Modelled binder mutations at an arginine and phenylalanine site on an Lcl C-terminal domain

An arginine beside a phenylalanine is the most distinctive feature of this site. The arginine offers a positive charge and a flat face, so an acid can pair with it and an aromatic ring can lie against it, while the phenylalanine asks for hydrophobic company. The target is an Lcl C-terminal domain-containing protein from Burkholderiales, and the binder is a 71-residue minibinder. Verdicts here rest on computed predictions about the interface, not on measured affinity, and the structures are modelled too; whether any design really binds is unknown.

Target sequence: MIPCLAMARAALGATAWVLPVLCWSQPCELTGWAAGRPEQATQRYQDNGDGTVSDRRASITWMRCAVGQTWAQEHCTGKATRMTRNEASAEMEAFNQSGRHFHDDWRVPSLTELAYISAHGCSPPRTDVRLFPDTPADFFWTSTARRTGGIELDYFALGFGADGLKSSAADAMHHLRLVRTGL
Starting binder sequence: MLRVFINFKSGKSKEYEVPRSELDEVIKSLEKAGLKVVFKNEDDDDFIFLVNLNEDDDDIEYVVVLDLDDD

The pair is Arg146, in a loop of the target, and Phe156, on a strand. Leu158 and Leu165 extend the hydrophobic surface, helix residues Leu111, Ala115 and Tyr116 form a second patch, and His120 and Arg126 lie in a polar region. Each round mutates the best design so far, called the reference, which is at first the starting design.

Round 1 tests p.Glu61Tyr. Glu61, on strand 5 of the binder, forms a salt bridge with the target's Arg146. The variant underperforms the reference in silico by a wide margin, and the starting design remains the reference. The model does not settle on a reliable placement for Tyr61, so no new contacts can be read. Tyrosine has no negative charge to pair with the arginine, which is a likely reason.

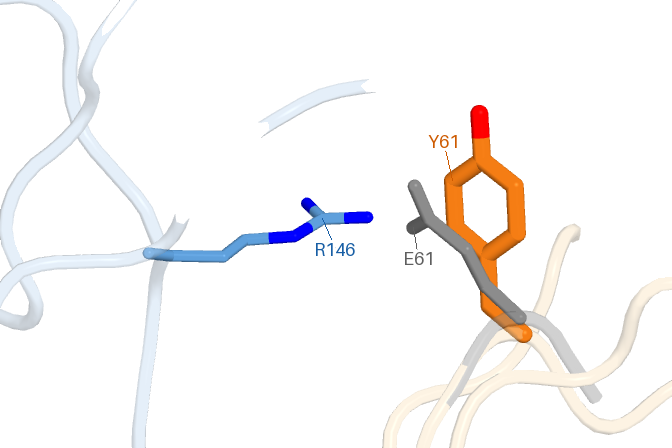
Close-up of p.Glu61Tyr laid onto the earlier design's pose, with the old side chain gray, the new one orange and the target's Arg146 blue. These views use one predicted model apiece and draw its polar contacts as dashes; the text goes by what most predictions agree on, which may be fewer bonds.

Round 2 tests p.Phe49Tyr. Phe49, on strand 4 of the binder, packs against the target's Arg146 and Phe156. In silico the mutant far outperforms the reference and replaces it. Tyr49 keeps both packing contacts and adds a hydrogen bond to Arg146. Elsewhere, binder Asp46 loses its contact with Thr112, the backbone of Asp69 loses a hydrogen bond to Tyr116, and Arg3 comes close to the like-charged Arg126. The gain probably reflects the added hydroxyl, which gives the arginine a polar partner without giving up the ring.

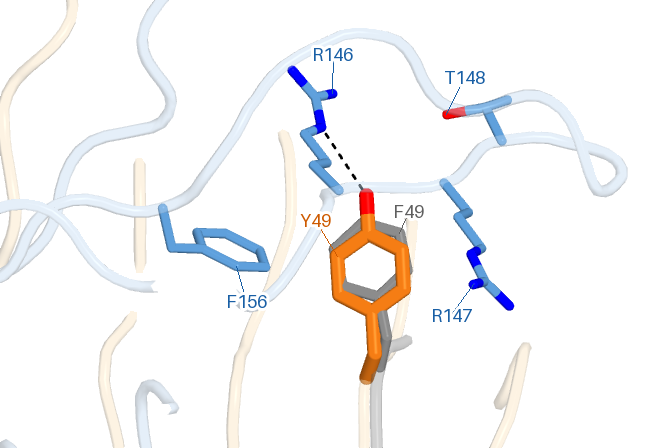
Close-up of p.Phe49Tyr with the target's Arg146, Arg147, Thr148 and Phe156.

Round 3 combines p.Arg3Tyr, p.Asp45His and p.Tyr49Trp. On strand 1, Arg3 hydrogen-bonds through its side chain to the backbone of the target's Ser118, near Arg126. Loop residue Asp45 packs against Thr112, and Tyr49 holds Arg146 and Phe156 as before. The triple mutant falls far short of the reference in silico, and the reference stands. None of the new side chains is placed with confidence. Tryptophan is aromatic but lacks tyrosine's hydroxyl, which may contribute; the three effects cannot be separated.

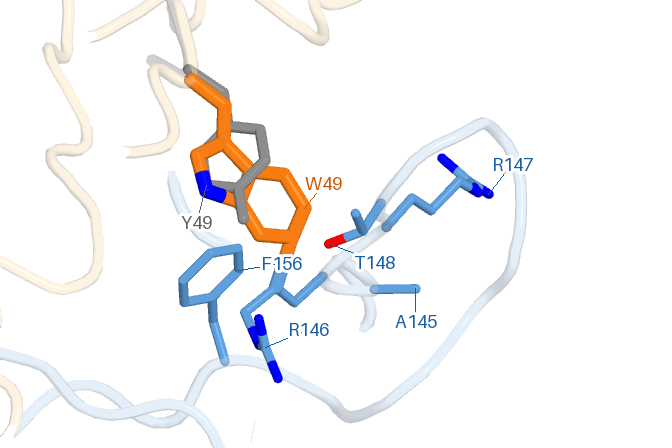
Close-up of p.Tyr49Trp with the target's Ala145, Arg146, Arg147, Thr148 and Phe156.

Round 4 combines p.Asn7Gln, p.Tyr49Phe and p.Asp67Ser. The side chain of Asn7, on strand 1, hydrogen-bonds to the backbone of the target's Leu165; Tyr49 bonds to Arg146 and packs on it and Phe156; Asp67, on strand 5, only grazes Tyr116. Again the variant underperforms by a large margin in silico, leaving the reference unchanged. The new contacts are too uncertain to describe. Because p.Tyr49Phe exactly reverses round 2, the missing hydroxyl is probably part of the cause, though the other two shares remain open.

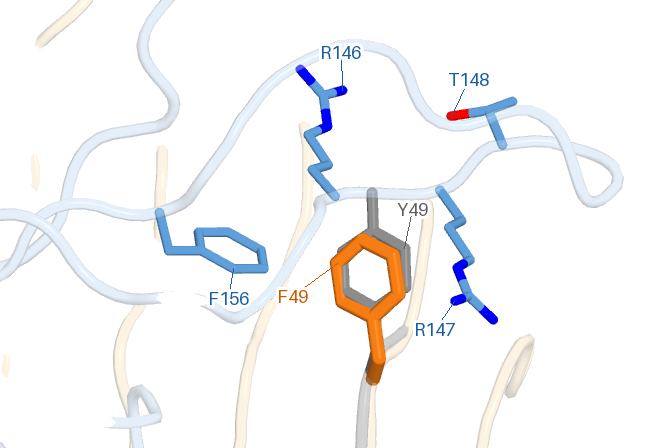
Close-up of p.Tyr49Phe laid onto the earlier design's pose, with the target's Arg146, Arg147, Thr148 and Phe156.

Round 5 combines p.Ser13Asp, p.Asp45Gln and p.Glu61Lys. Ser13, on strand 2, hydrogen-bonds through its side chain to the backbone of the target's Leu165, Asp45 packs on Thr112, and Glu61 pairs with Arg146. The reference far outperforms this variant in silico and is kept. No dependable contacts emerge for the three replacements. Lysine at 61 would put a positive charge where a negative one faced an arginine, a plausible source of repulsion, but the loss is shared among three mutations.

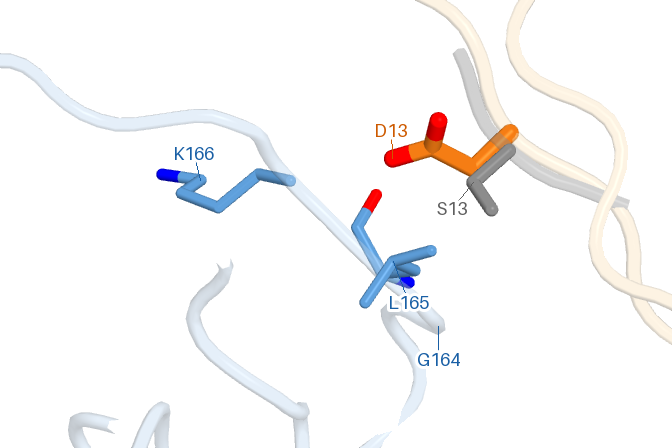
Close-up of p.Ser13Asp laid onto the earlier design's pose, with the target's Gly164, Leu165 and Lys166.

Round 6 tests p.Phe5Met alone. Phe5, on strand 1, packs against the target's Leu158, Gly164 and Leu165. The mutant underperforms strongly in silico, so the reference does not change. Met5 has no trustworthy modelled position. Methionine is also hydrophobic, so lost greasiness alone is a poor explanation; the likelier one is that this patch favors the broad aromatic ring.

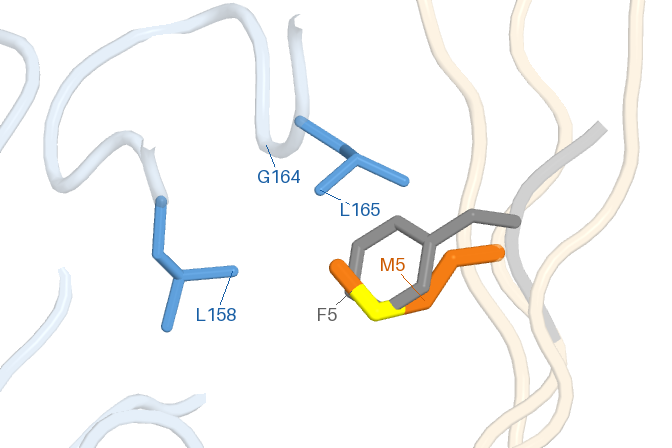
Close-up of p.Phe5Met with the target's Leu158, Gly164 and Leu165.

Round 7 combines p.Arg3Met, p.Glu15Asp and p.Tyr62Arg. Arg3 hydrogen-bonds to the Ser118 backbone near Arg126. Glu15, on strand 2, packs on His120 and forms a salt bridge with Arg126. Tyr62, on strand 5, packs on Arg146, Phe156 and Ser167. Measured against the reference, the combination does far worse in silico and is dropped. Its interface is not resolved well enough to list contacts. Arginine at 62 would bring a like charge towards Arg146 and remove a ring, which may explain some of the loss.

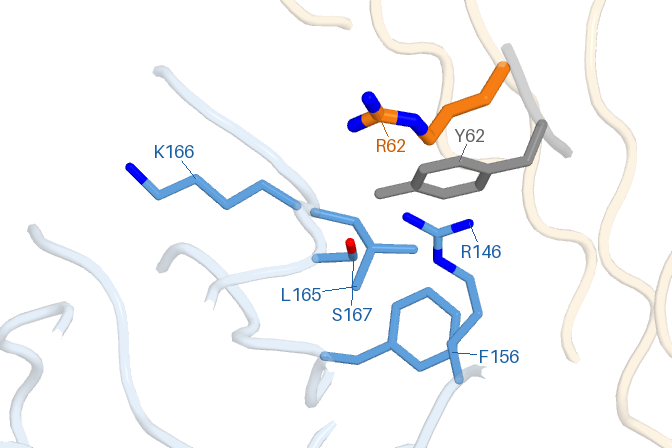
Close-up of p.Tyr62Arg with the target's Arg146, Phe156, Leu165, Lys166 and Ser167.

Round 8 combines p.Phe47Glu, p.Tyr62Phe and p.Leu68Val. Loop residue Phe47 packs on the target's Leu111 and Thr144, Tyr62 on Arg146, Phe156 and Ser167, and loop residue Leu68 on Ala115 and Tyr116. The variant plainly underperforms in silico, and the reference is retained. Phe62 and Val68 keep the contacts of the residues they replace, while Glu47 finds no lasting one. The pose shifts, and Tyr49 loses its hydrogen bond to Arg146 and its packing on Phe156. A charged side chain is a poor match for Leu111, so Glu47 is a suspect, though not an isolated one.

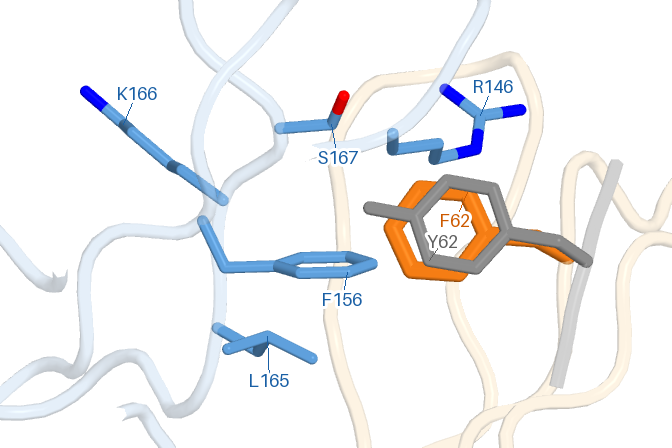
Close-up of p.Tyr62Phe with the target's Arg146, Phe156, Leu165, Lys166 and Ser167.

Round 9 combines p.Asn7His, p.Glu17Asp and p.Leu53Phe. Asn7 hydrogen-bonds to the Leu165 backbone, Glu17, on strand 2, packs on His120, and loop residue Leu53 has no steady target contact. This time the variant roughly matches the reference in silico, and the reference is kept. His7 makes only slight contact with Leu165 and Lys166, Asp17 packs on His120 and hydrogen-bonds to it, and Phe53 still touches nothing steadily. Arg3 now packs on His120, away from Arg126, and Ser13 and Glu15 hydrogen-bond to the Gly164 backbone. Glu61 loses its salt bridge, however, and Tyr62 its packing on Arg146. These gains and losses may offset one another.

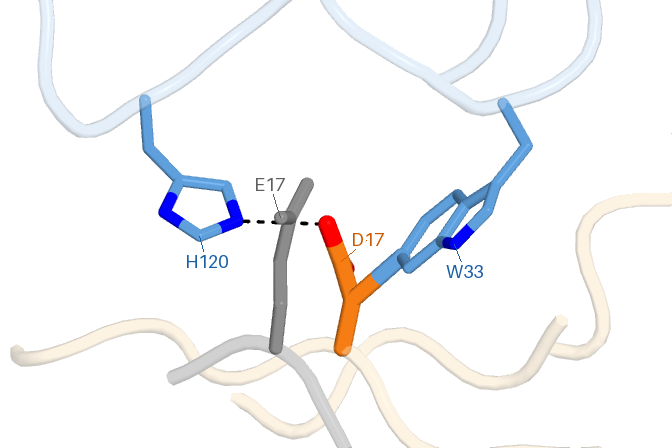
Close-up of p.Glu17Asp with the target's Trp33 and His120.

Round 10 combines p.Phe39Tyr, p.Asp46Gly and p.Val51Glu, on strand 3, in a loop and on strand 4. None of the old residues has a steady target contact. The triple mutant outperforms the reference in silico and becomes the new one. Tyr39 hydrogen-bonds to the backbone of Ala145 and Arg147 and packs on Arg147, Glu51 hydrogen-bonds to Thr148, and Gly46 just reaches Thr112. Nearby Asp44 gains hydrogen bonds to Ser110 and the Leu111 backbone. Added polar groups probably suit this polar loop, but the gain belongs to the set.

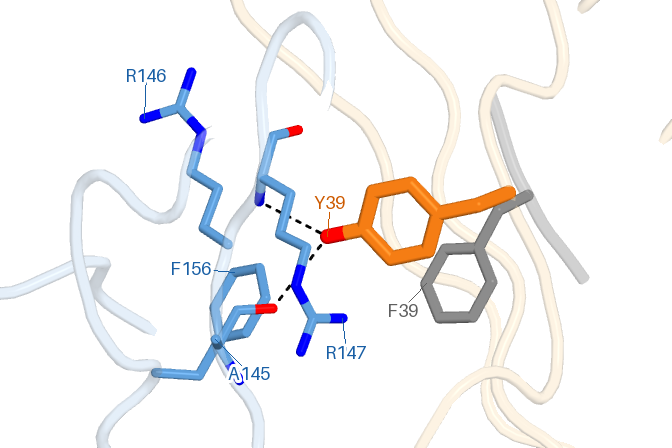
Close-up of p.Phe39Tyr with the target's Ala145, Arg146, Arg147 and Phe156.

Round 11 tests p.Glu15Ser. Glu15 packs on the target's His120, pairs with Arg126, and hydrogen-bonds to His120 through its backbone. The mutant performs about level with the reference in silico, which therefore stays. Ser15 hydrogen-bonds to His120 and Asp163, with a further backbone bond to Asp163, and Arg3 now bonds to Ser118 itself rather than its backbone. The new polar contacts may compensate for the lost salt bridge.

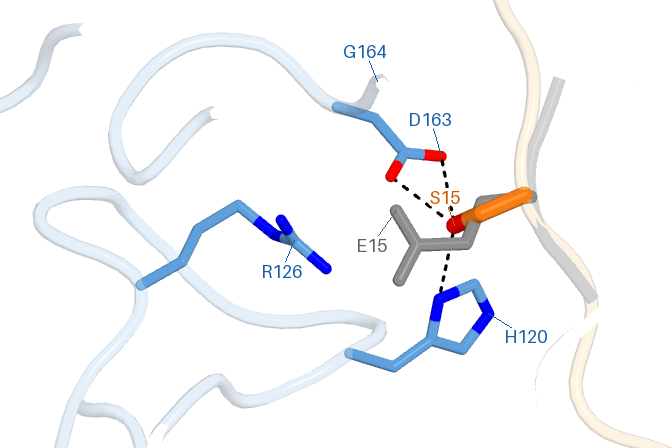
Close-up of p.Glu15Ser with the target's His120, Arg126, Asp163 and Gly164.

Round 12 combines p.Phe5Glu, p.Asp45Leu and p.Leu68Lys. Phe5 packs on Leu158, Gly164 and Leu165, the backbone of Asp45 hydrogen-bonds to Thr112, and Leu68 packs on Ala115 and Tyr116. In silico this variant underperforms by a wide margin, and the reference holds. The binder adopts a different pose: Glu5 forms a salt bridge with Arg146, Leu45 grazes Leu165, and Lys68 has no steady partner. Charges replacing two hydrophobic side chains may explain the loss, since the new salt bridge does not rescue the design.

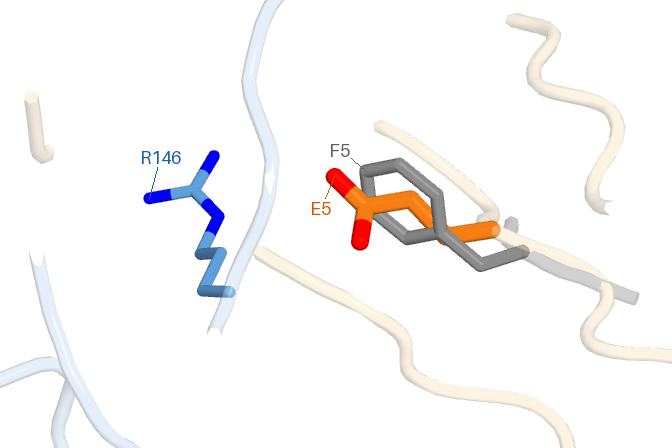
Close-up of p.Phe5Glu, the old binder laid onto the new pose, with the target's Arg146.

Round 13 combines p.Arg3Ile, p.Phe5Gln and p.Glu51Val. Arg3 bonds to the Ser118 backbone, Phe5 packs on the leucine patch, and Glu51 hydrogen-bonds to Thr148. The reference again comes out far ahead in silico and is unchanged. The replacements cannot be located with confidence. Polar glutamine is a poor substitute for a ring against leucines, a probable but unisolated factor.

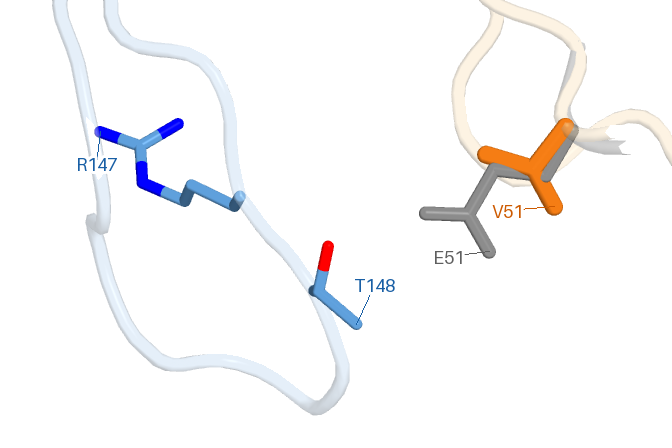
Close-up of p.Glu51Val laid onto the earlier design's pose, with the target's Arg147 and Thr148.

Round 14 combines p.Glu17Asp, p.Leu35Ile and p.Phe47Leu. Glu17 packs on His120, strand 3 residue Leu35 has no steady target contact, and Phe47 packs on Leu111, Thr144 and Phe156. The variant outperforms the reference in silico and takes its place. Asp17 packs on His120 and hydrogen-bonds to it, Ile35 remains without contact, and Leu47 only skims Leu111 and Thr144. Arg3 packs on His120, away from Arg126, and Ser13 packs on Gly164 and Leu165, while Glu15's backbone bond to His120 and Glu51's bond to Thr148 disappear. The polar match between Asp17 and His120 may help, but the contacts do not show which mutation matters.

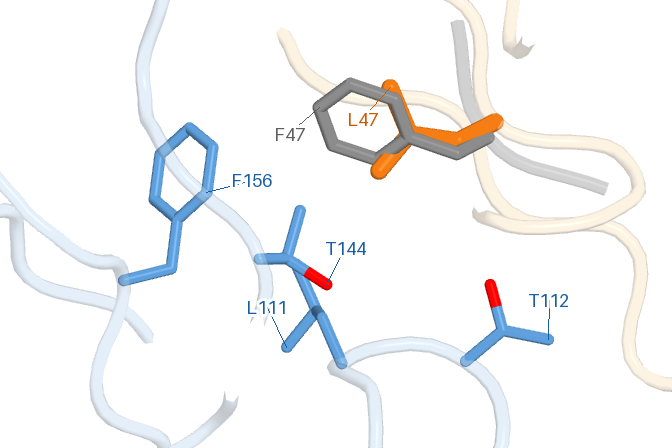
Close-up of p.Phe47Leu with the target's Leu111, Thr112, Thr144 and Phe156.

Round 15 combines p.Phe5Gln, p.Glu61Val and p.Val64Gln. Phe5 packs on Leu158 and Leu165, Glu61 pairs with Arg146, and Val64, on strand 5, packs on Phe156 and Leu165. Far weaker than the reference in silico, the variant is set aside. No new contact is modelled reliably. The set removes a charge facing an arginine and puts polar groups against hydrophobic residues, either of which could contribute.

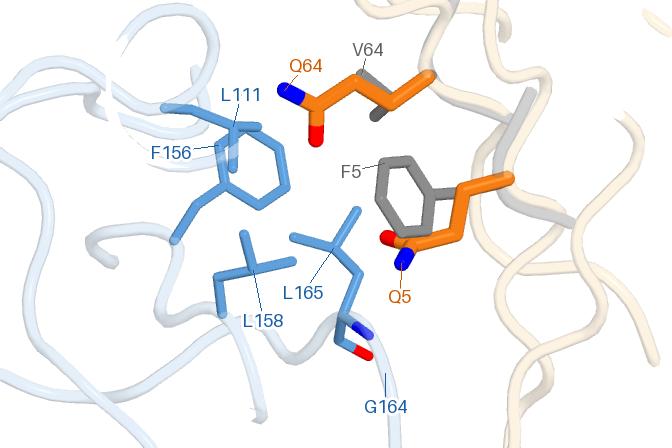
Close-up of p.Val64Gln and p.Phe5Gln laid onto the earlier design's pose, with the target's Leu111, Phe156, Leu158, Gly164 and Leu165.

Round 16 tests p.Asp69Asn. Loop residue Asp69 makes slight contact with Arg57 and Tyr116. The mutant neither outperforms nor underperforms the reference appreciably in silico, and the reference stays. Asn69 makes the same slight contacts, while Ser13 loses its packing on Gly164 and Tyr49 its packing on Thr148. With so light a contact, the lost charge probably matters little.

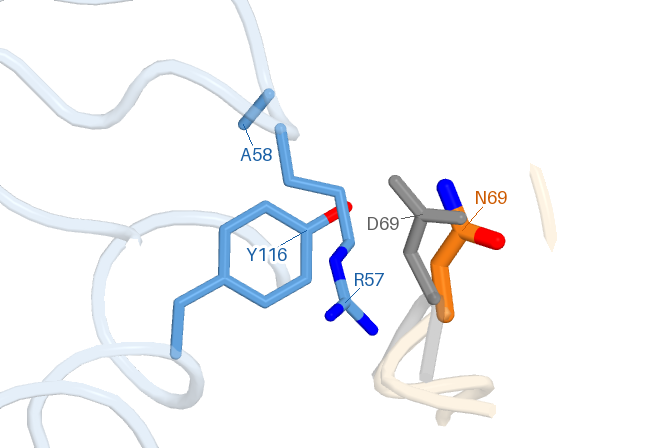
Close-up of p.Asp69Asn with the target's Arg57, Ala58 and Tyr116.

Round 17 combines p.Asn7Asp, p.Val64Ile and p.Leu66Phe. Asn7 bonds to the Leu165 backbone, Val64 packs on Phe156 and Leu165, and Leu66, on strand 5, packs on Leu111. The variant underperforms heavily in silico and does not replace the reference. Asp7 merely brushes Leu165, Ile64 keeps Phe156 but loses Leu165, and Phe66 packs on Ala115 instead of Leu111. Asp69 gains a backbone bond to Arg44, but Tyr39 loses its bond to the Arg147 backbone. The larger side chains at 64 and 66 may fit less well, though no single mutation can be blamed.

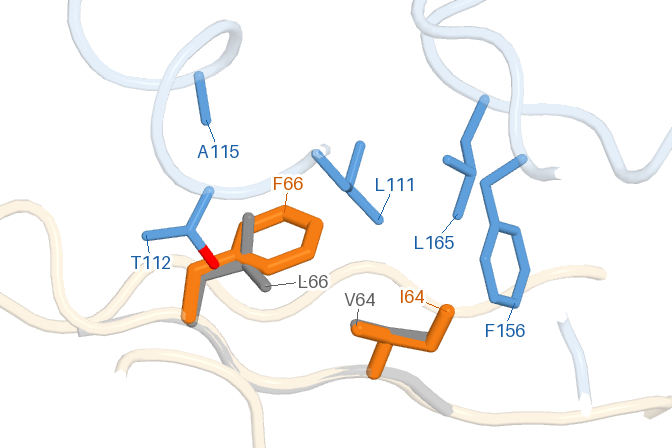
Close-up of p.Val64Ile and p.Leu66Phe with the target's Leu111, Thr112, Ala115, Phe156 and Leu165.

The best design overall is the one from round 14, predicted to be far better than the start. It carries p.Phe49Tyr, p.Phe39Tyr, p.Asp46Gly, p.Val51Glu, p.Glu17Asp, p.Leu35Ile and p.Phe47Leu.

Best binder sequence: MLRVFINFKSGKSKEYDVPRSELDEVIKSLEKAGIKVVYKNEDDDGLIYLENLNEDDDDIEYVVVLDLDDD

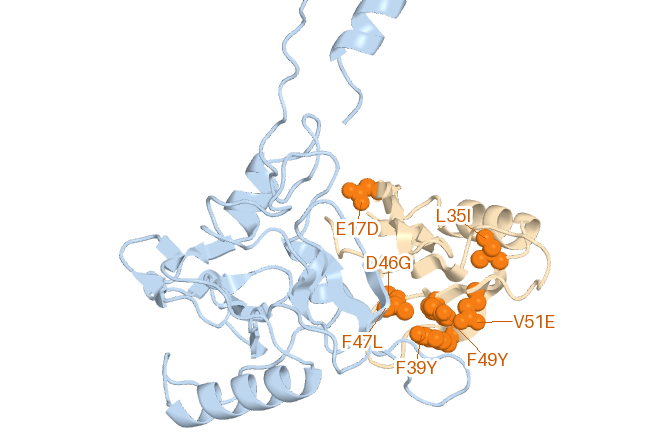
The whole final complex, with the target pale blue, the binder pale orange and the side chains that differ from the start shown as orange spheres.

The predictions favor a binder that meets Arg146 with both charge and aromatic rings. Position 49 wants tyrosine: the gain over phenylalanine is isolated, while tryptophan fails only in company. Position 61 favors glutamate; tyrosine alone fails, and lysine and valine appear in losing sets. Position 62 favors an aromatic ring, and arginine there looks risky.

Against the leucines, position 5 wants phenylalanine. Methionine alone fails, and glutamate and glutamine fare badly in combinations. Positions 64, 66 and 68 suit modest hydrophobic side chains, with valine at 68 keeping leucine's contacts. Position 47 accepts leucine within the best design, whereas glutamate there loses contact.

Among the polar positions, asparagine at 7 and serine at 13 bond to the Leu165 backbone. Their replacements were tried only in sets, and histidine at 7 came in one that held level. Aspartate at 17 suits His120, and tyrosine at 39 reaches the Arg147 backbone, although neither benefit is isolated. Positions 15 and 69 look tolerant, to serine and asparagine respectively. The main things to avoid are a positive charge facing Arg146 and charged or polar side chains against the hydrophobic patches.